# Substitutions in a minibinder against an Aeropyrum Mrr domain protein

The target is the restriction endonuclease type IV Mrr domain-containing protein from Aeropyrum.

Target sequence: MATAREAFEAKKLAARYGVVGKVAAGYRMAGYEVEVVDGSPEATANFKAWRRGESLVVRVYMKSGRVPVSVVEELASASGGSKPVLVLYGSGPKLTSEVLEKARELGVSIRRFRS

Starting binder: EEEEYYEEIDLGDMYRRAFLRMYEEIKELIENGNKKQARRYLKELISMLPLFKDYPDYYKELVKMVIELIKLLKQ

Structure prediction before any mutation:
């Protein structure tokens, strides 16, 4: 549930880290604690998000075109026991069956955020 | 074991739902006579409006709700 502190922190995230920050703000507003690890759009993992009983490592991917399998593989390797989540921002990133199968194999969740 | 589908998420609606939760909390504070705290939360609610820069229909809806709260606090 959102509070004044969550709203303030979400606004700061969205202002500072571009699209990564906008996605992270969404998790903050959903009640997750959030820590941006690497705000670069090319980082293997961008932020951690956690709440009671749940710990996520999130990569935000926004390049148009086919998502490379390495994006999924590198995110899984970087998750360190947390649940890896690949966020596709907008309609540009395209999923292939190879990527979907690799994500299933490695336990990577995929979510597309419309904007 | 079934087909796995990725989820589609409306980021603007994600923000909007959080805004609405704060709106309801502020209404409860007003109804309980705690106008001082309601005004503090209203300032934070207003500060969320820039998050809706890219969602003009949501923005218009939520501004109307802020105006309602301001009117309630003047009574």

All structures and binding outcomes here come from computed models, not measurements.

## Glu2Asp, Met14Leu, Glu25Asp and Ser47Leu

Q: Met14, in the binder's first helix, rests against target Gly26 and Phe113, while the other three positions make little or no contact. What do these substitutions do?

A: The candidate is predicted to bind more weakly, so the starting binder remains the parent sequence. Leu14 reaches target Ala30 but loses Phe113, which may contribute.

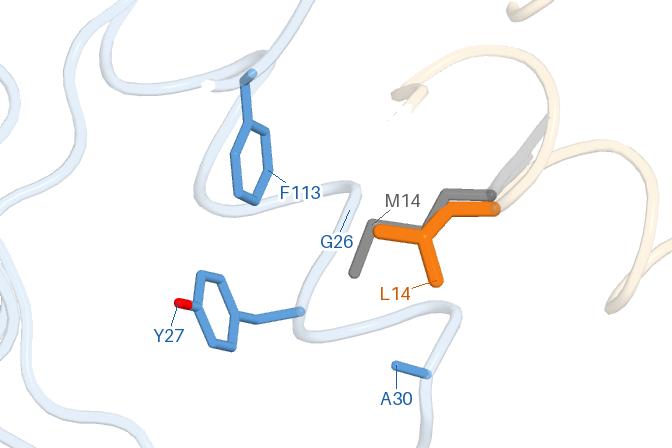
Met14Leu beside target Gly26, Ala30 and Phe113, with the old side chain gray, the new orange and target residues blue. Throughout, dashed lines are the polar contacts of just the one model drawn; the text follows the consensus of the predictions, so the two can differ.

## Tyr15Arg

Q: First-helix Tyr15 covers target Ala25 and Gly26 and hydrogen-bonds to the backbone of target Lys22. Can arginine take its place?

A: This is a much poorer predicted binder, with no reliable placement on the target. Those small target residues probably suit a flat ring better than a flexible, charged chain.

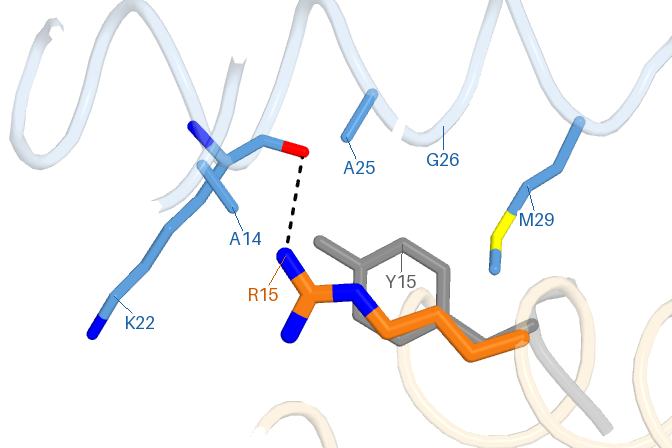
Tyr15Arg near target Lys22, Ala25 and Gly26.

## Glu1Arg, Glu8Ser, Ile9Thr and Ala18Val

Q: On the binder's strand, Ile9 lies against target Arg111 and Phe113, and Glu8 grazes target Arg112 and Arg114. Helical Ala18 meets target Met29, and Glu1 has no steady partner. How does this set fare?

A: It is predicted to bind more weakly. Ser8 and Thr9 hydrogen-bond to target Arg114 and Arg111, respectively, but binder Arg21 loses its bond to target Met29. The new bonds may not repay lost nonpolar contact.

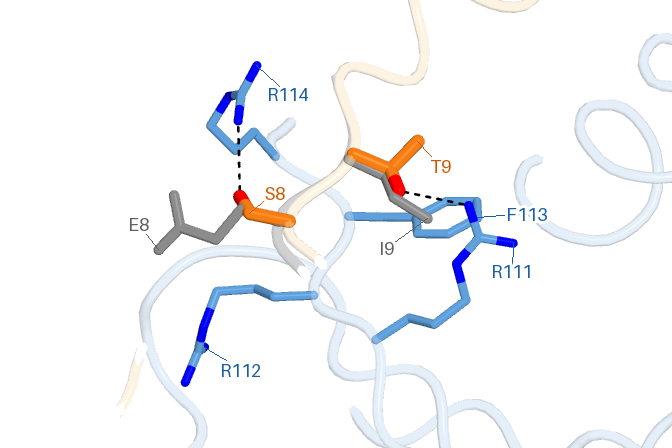
Ile9Thr and Glu8Ser along target Arg111 to Arg114.

## Ile9Val

Q: Besides touching target Arg111 and Phe113, Ile9 pairs its backbone with target Arg112 and Arg114. Does losing one carbon matter?

A: Predicted binding is about the same, and the parent sequence keeps isoleucine. Valine preserves these contacts, suggesting that a smaller branched, nonpolar residue suffices.

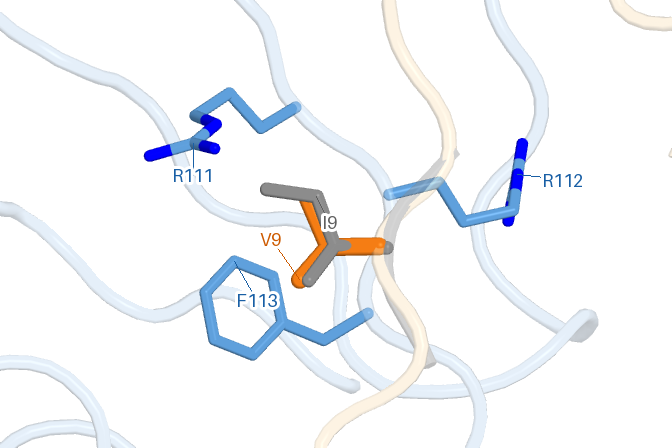
Ile9Val beside target Arg111 and Phe113.

## Tyr6Val, Leu11Asn, Arg21Val and Tyr55Pro

Q: Strand residue Tyr6 lies across target Leu95, Ile110 and Arg112. Helical Leu11 meets target Lys22 and Phe113, Arg21 bonds to target Met29, and loop residue Tyr55 touches target Ser115. What if all four change?

A: The candidate is predicted to bind far more weakly and cannot be placed with confidence. Lost hydrophobic surface is a plausible cause, though no substitution is isolated.

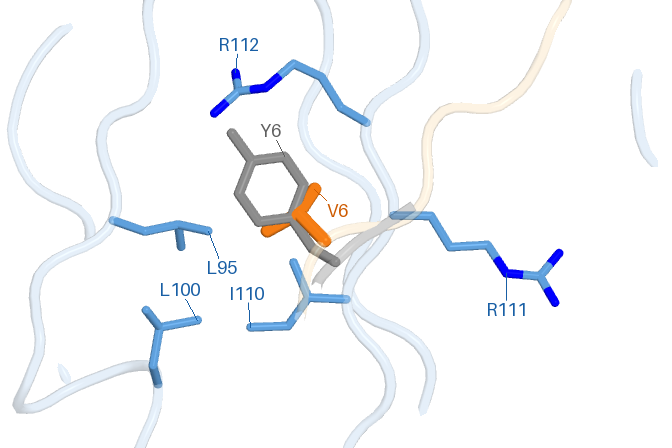
Tyr6Val near target Leu95, Ile110 and Arg112.

## Glu7Gln

Q: Strand residue Glu7 pairs its backbone with target Ile110 and Arg112 and forms a salt bridge with target Arg111. What happens without its charge?

A: The candidate is predicted to bind more tightly and becomes the parent sequence. Gln7 keeps the pairing, and both lies against and hydrogen-bonds to target Arg111. Binder Tyr5 gains backbone bonds to target Ile110 and Arg111, so longer strand pairing may explain the gain.

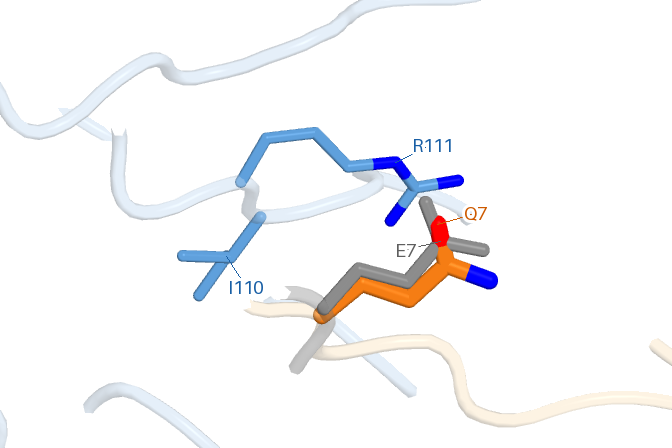
Glu7Gln beside target Ile110 and Arg111.

## Leu51Glu

Q: Leu51, in the second helix, only brushes target Lys11, Ala14 and Met29. What does glutamate do here?

A: It makes a much poorer predicted binder. Glu51 finds no steady partner, and binder Leu11 and Asp54 lose contact with target Lys22. A charge may be costly beside this largely nonpolar patch, however light the original contact.

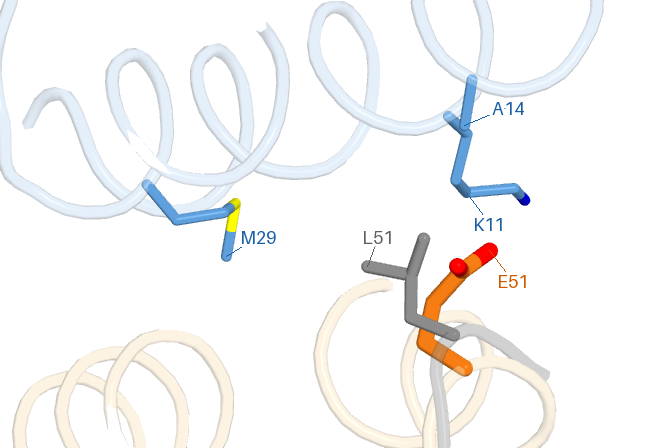
Leu51Glu near target Lys11, Ala14 and Met29.

## Tyr6Trp

Q: Tyr6 touches target Leu95, Ile110 and Arg112, and now also hydrogen-bonds to that arginine. How does a larger ring compare?

A: The candidate is predicted to bind more weakly. Trp6 reaches target Leu100 but gives up Arg112, and binder Tyr5 loses its backbone bonds. The bulk probably disturbs the strand pairing.

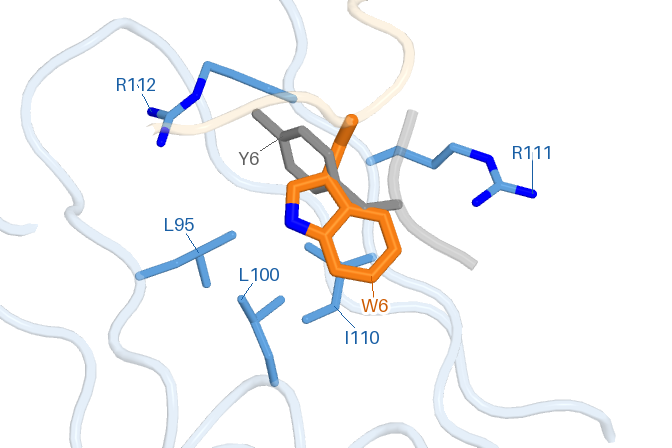
Tyr6Trp among target Leu95, Leu100, Ile110 and Arg112.

## Glu1Asp, Met14Glu, Glu44Leu and Met48Phe

Q: Glu1 is free, and Met14 meets target Gly26 and Phe113. In the second helix, Glu44 touches target Ala4, and Met48 target Ala7 and Met29. What follows from replacing them?

A: A far poorer predicted binder results. Leu44 and Phe48 keep their partners, whereas Glu14 merely skims target Ala30. A charge at nonpolar position 14 is the likeliest cause.

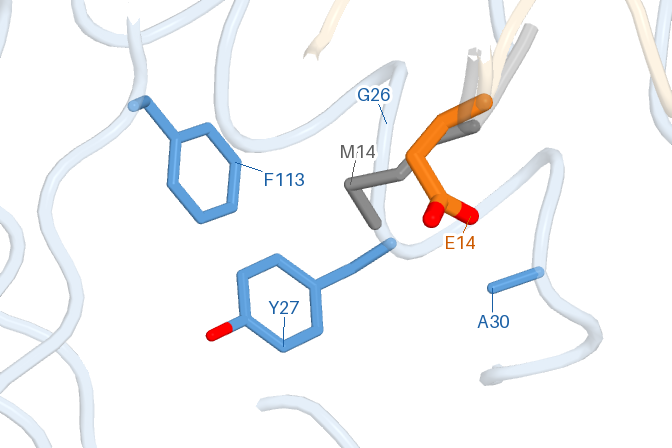
Met14Glu near target Gly26, Ala30 and Phe113.

## Tyr6Asp, Glu8Met, Tyr15Leu and Glu44Trp

Q: Tyr6 covers the patch around target Ile110, and Tyr15 that around target Gly26. Glu8 makes only glancing contact, and Glu44 meets target Ala4. How does this combination do?

A: It is predicted to bind much more weakly, with no dependable bound arrangement. Removing both tyrosine rings could loosen strand and helix together.

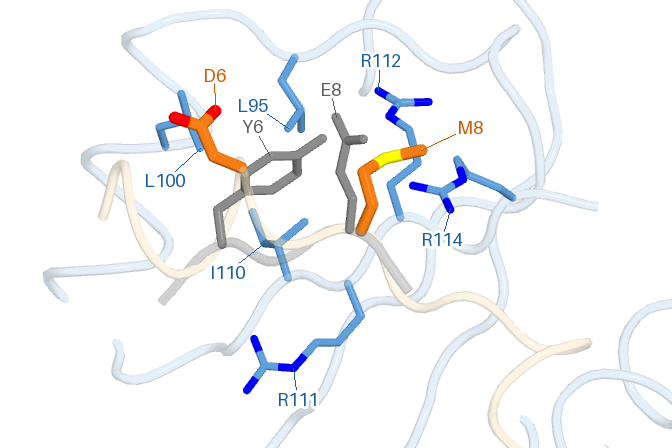
Tyr6Asp and Glu8Met, laid onto the earlier design's pose, near target Leu95, Ile110, Arg112 and Arg114.

## Tyr5Glu, Ala18Gly, Met22Leu and Glu44Tyr

Q: Loop residue Tyr5 leans on target Leu100 and Arg104. In the helices, Ala18 meets target Met29, Met22 target Thr3 and Ala4, and Glu44 target Ala4. Which way does the prediction move?

A: This is a better predicted binder, and all four substitutions enter the parent sequence. Glu5 keeps its backbone bonds and forms a salt bridge with target Arg104, while Tyr44 extends to target Phe8. Leu22 holds the old contacts, and Gly18 only grazes target Met29. The new charge pair and ring contact may both help.

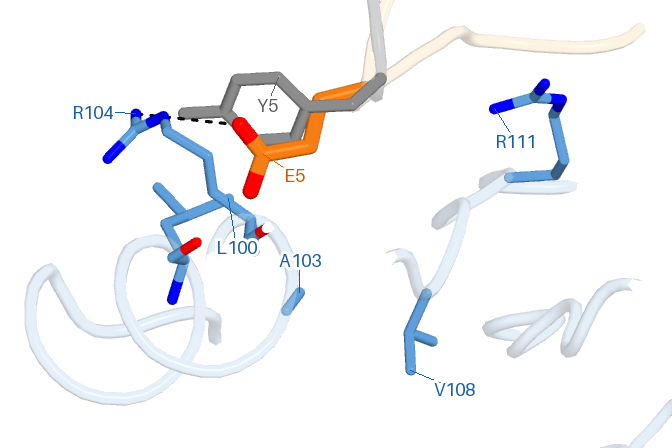
Tyr5Glu near target Leu100, Arg104 and Arg111.

## Ile9Thr

Q: Ile9 still sits against target Arg111 and Phe113. What does threonine do on its own?

A: The candidate is predicted to bind more weakly. Thr9 retains the backbone pairing and target Phe113 but leaves Arg111. Since valine is tolerated and similar in shape, polarity is the probable cost.

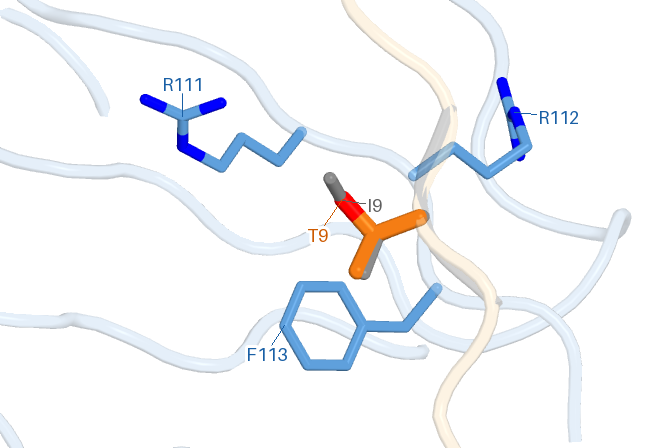
Ile9Thr beside target Arg111 and Phe113.

## Glu5Trp, Ile9Met, Leu11Met and Met14Glu

Q: Glu5 pairs with target Arg104, while binder Ile9, Leu11 and Met14 surround target Phe113. What comes of changing both sites?

A: This candidate is a much poorer predicted binder. Met9 keeps its contacts and Met11 adds target Val23 and Tyr89, but Trp5 cannot form the salt bridge and Glu14 withdraws from target Phe113. Glutamate at position 14 is again a suspect.

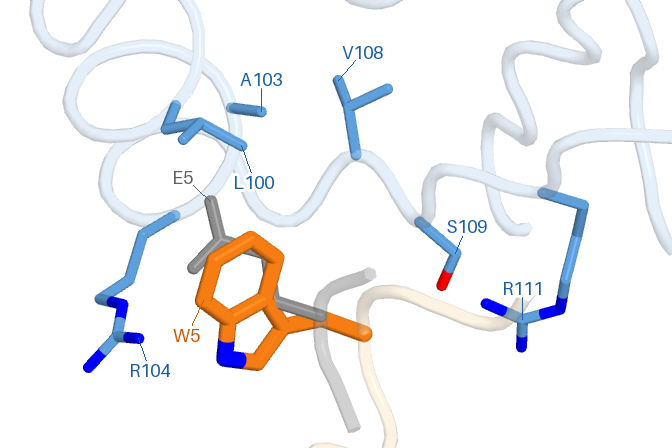
Glu5Trp near target Leu100 and Arg104.

## Tyr6Met, Tyr15Phe, Arg21Ile and Asp54Glu

Q: Tyr6 hydrogen-bonds to target Arg112, and Tyr15 to target Lys22. Arg21 links target Glu6 and Met29, while loop residue Asp54 skims target Ser115. How do the replacements compare?

A: The candidate is predicted to bind far more weakly. Met6 and Phe15 stay in contact without their hydrogen bonds, and Ile21 has no steady partner. These losses probably outweigh the salt bridge from Glu54 to target Lys22.

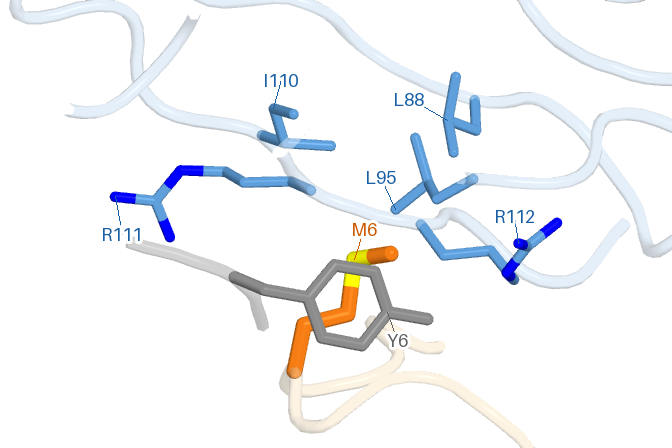
Tyr6Met among target Leu95, Ile110 and Arg112.

## Gln7His, Glu8Asp, Tyr41Asp and Tyr44Phe

Q: Gln7 lies along target Ile110 to Arg112, beside the lightly engaged Glu8. Second-helix Tyr41 and Tyr44 share target Ala4, and Tyr44 also reaches target Phe8. What is the effect here?

A: The result is a poorer predicted binder. His7 keeps only its backbone pairing with target Arg112, Asp41 shifts to target Met1, and Phe44 loses target Phe8. Either the strand or the helix could be responsible.

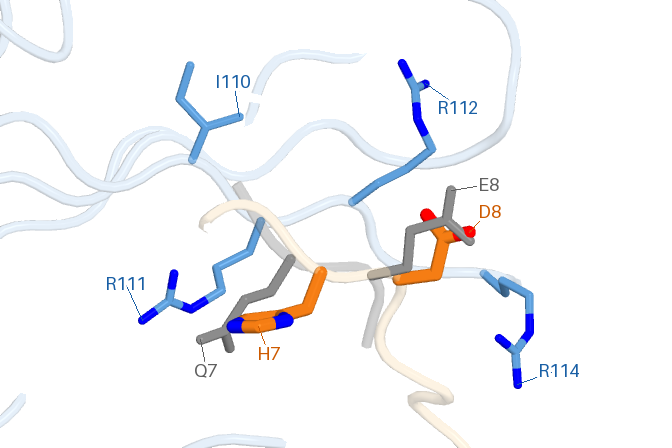
Gln7His and Glu8Asp beside target Ile110, Arg111, Arg112 and Arg114.

## Glu5Lys, Phe19Asp, Gln37Met and Met48Glu

Q: Glu5 pairs with target Arg104. In the helices, Phe19 brushes target Met29, Gln37 has no steady contact, and Met48 covers target Ala7 and Met29. What does rearranging charge do?

A: The candidate is predicted to bind much more weakly, and its position is uncertain. Lys5 may repel target Arg104, and acids near target Met29 would likely be costly to bury.

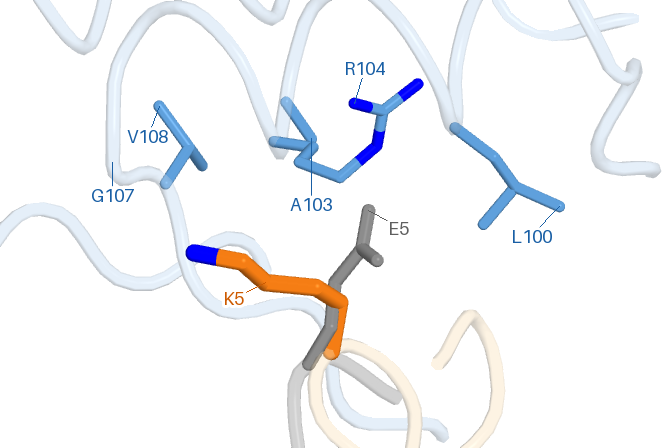
Glu5Lys near target Leu100 and Arg104.

## Glu3Asn, Ile9Val, Tyr41Asn and Met48Leu

Q: Loop residue Glu3 forms salt bridges with target Lys83 and Arg111. Ile9 meets target Arg111 and Phe113, Tyr41 target Ala4, and Met48 target Ala7 and Met29. How do shorter side chains fare?

A: The candidate is predicted to bind more tightly and becomes the parent sequence. Val9 and Leu48 preserve their contacts, both asparagines largely disengage, and binder Gly18 gains a backbone bond with target Met29. The helix may sit closer, but the contacts do not clearly explain the gain.

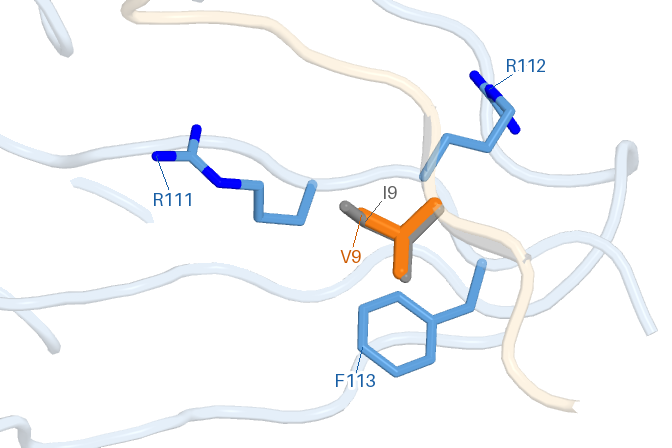
Ile9Val next to target Arg111, Arg112 and Phe113.

## Tyr6Glu, Gln7Glu, Arg21Tyr and Leu22Tyr

Q: Tyr6 and Gln7 hydrogen-bond to target Arg112 and Arg111, respectively. Arg21 holds target Glu6 and Met29, and Leu22 touches target Thr3. What about acids on the strand and rings on the helix?

A: They give a poorer predicted binder. Both glutamates form salt bridges with those arginines, and Tyr22 bonds to target Glu6. However, Tyr21 disengages, and binder Glu5 and Gly18 lose backbone bonding to target Arg111 and Met29, which may cost more.

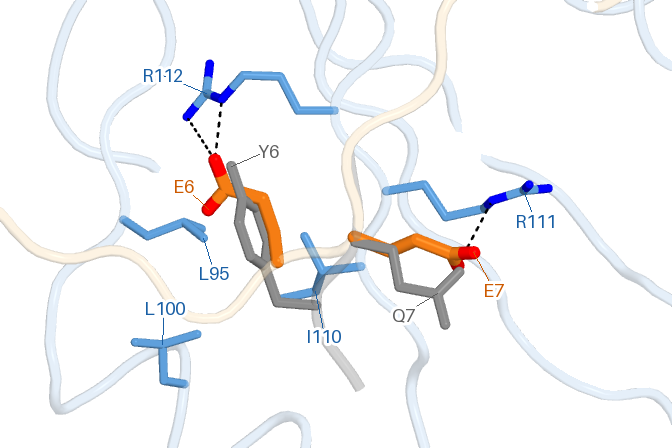
Tyr6Glu and Gln7Glu near target Ile110, Arg111 and Arg112.

## What this target wants from a binder

The best design carries Glu3Asn, Tyr5Glu, Glu7Gln, Ile9Val, Ala18Gly, Met22Leu, Tyr41Asn, Glu44Tyr and Met48Leu. It is predicted to bind far more tightly than the starting binder, through a confidently modelled interface.

Final binder: EENEEYQEVDLGDMYRRGFLRLYEEIKELIENGNKKQARRNLKYLISLLPLFKDYPDYYKELVKMVIELIKLLKQ

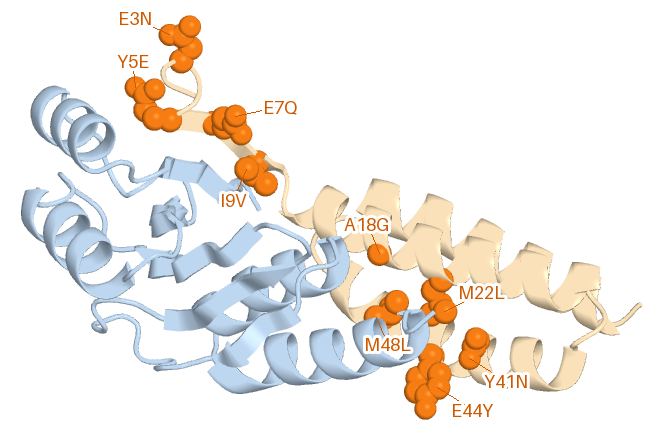
The final complex, with the target pale blue, the binder pale orange and side chains that differ from the start as orange spheres.

The predictions favor a binder strand paired with target Ile110 to Arg114, with tyrosine at position 6, glutamine at 7, and isoleucine or valine at 9. Just before it, glutamate at 5 appears to suit target Arg104.

On the helices, they favor Met14 against target Phe113, Tyr15 over target Ala25 and Gly26, and Arg21 linking target Glu6 and Met29. They also favor a small residue at 18, tyrosine at 44 and leucine or methionine at 48. Apart from Tyr15, these helical preferences rest on grouped substitutions and are less certain.

The predictions disfavor tryptophan at 6, threonine at 9, arginine at 15, glutamate at 51 and probably acids at 14 and 48. Extra salt bridges do not reliably improve predicted binding, especially when backbone pairing or nonpolar contact is lost alongside them.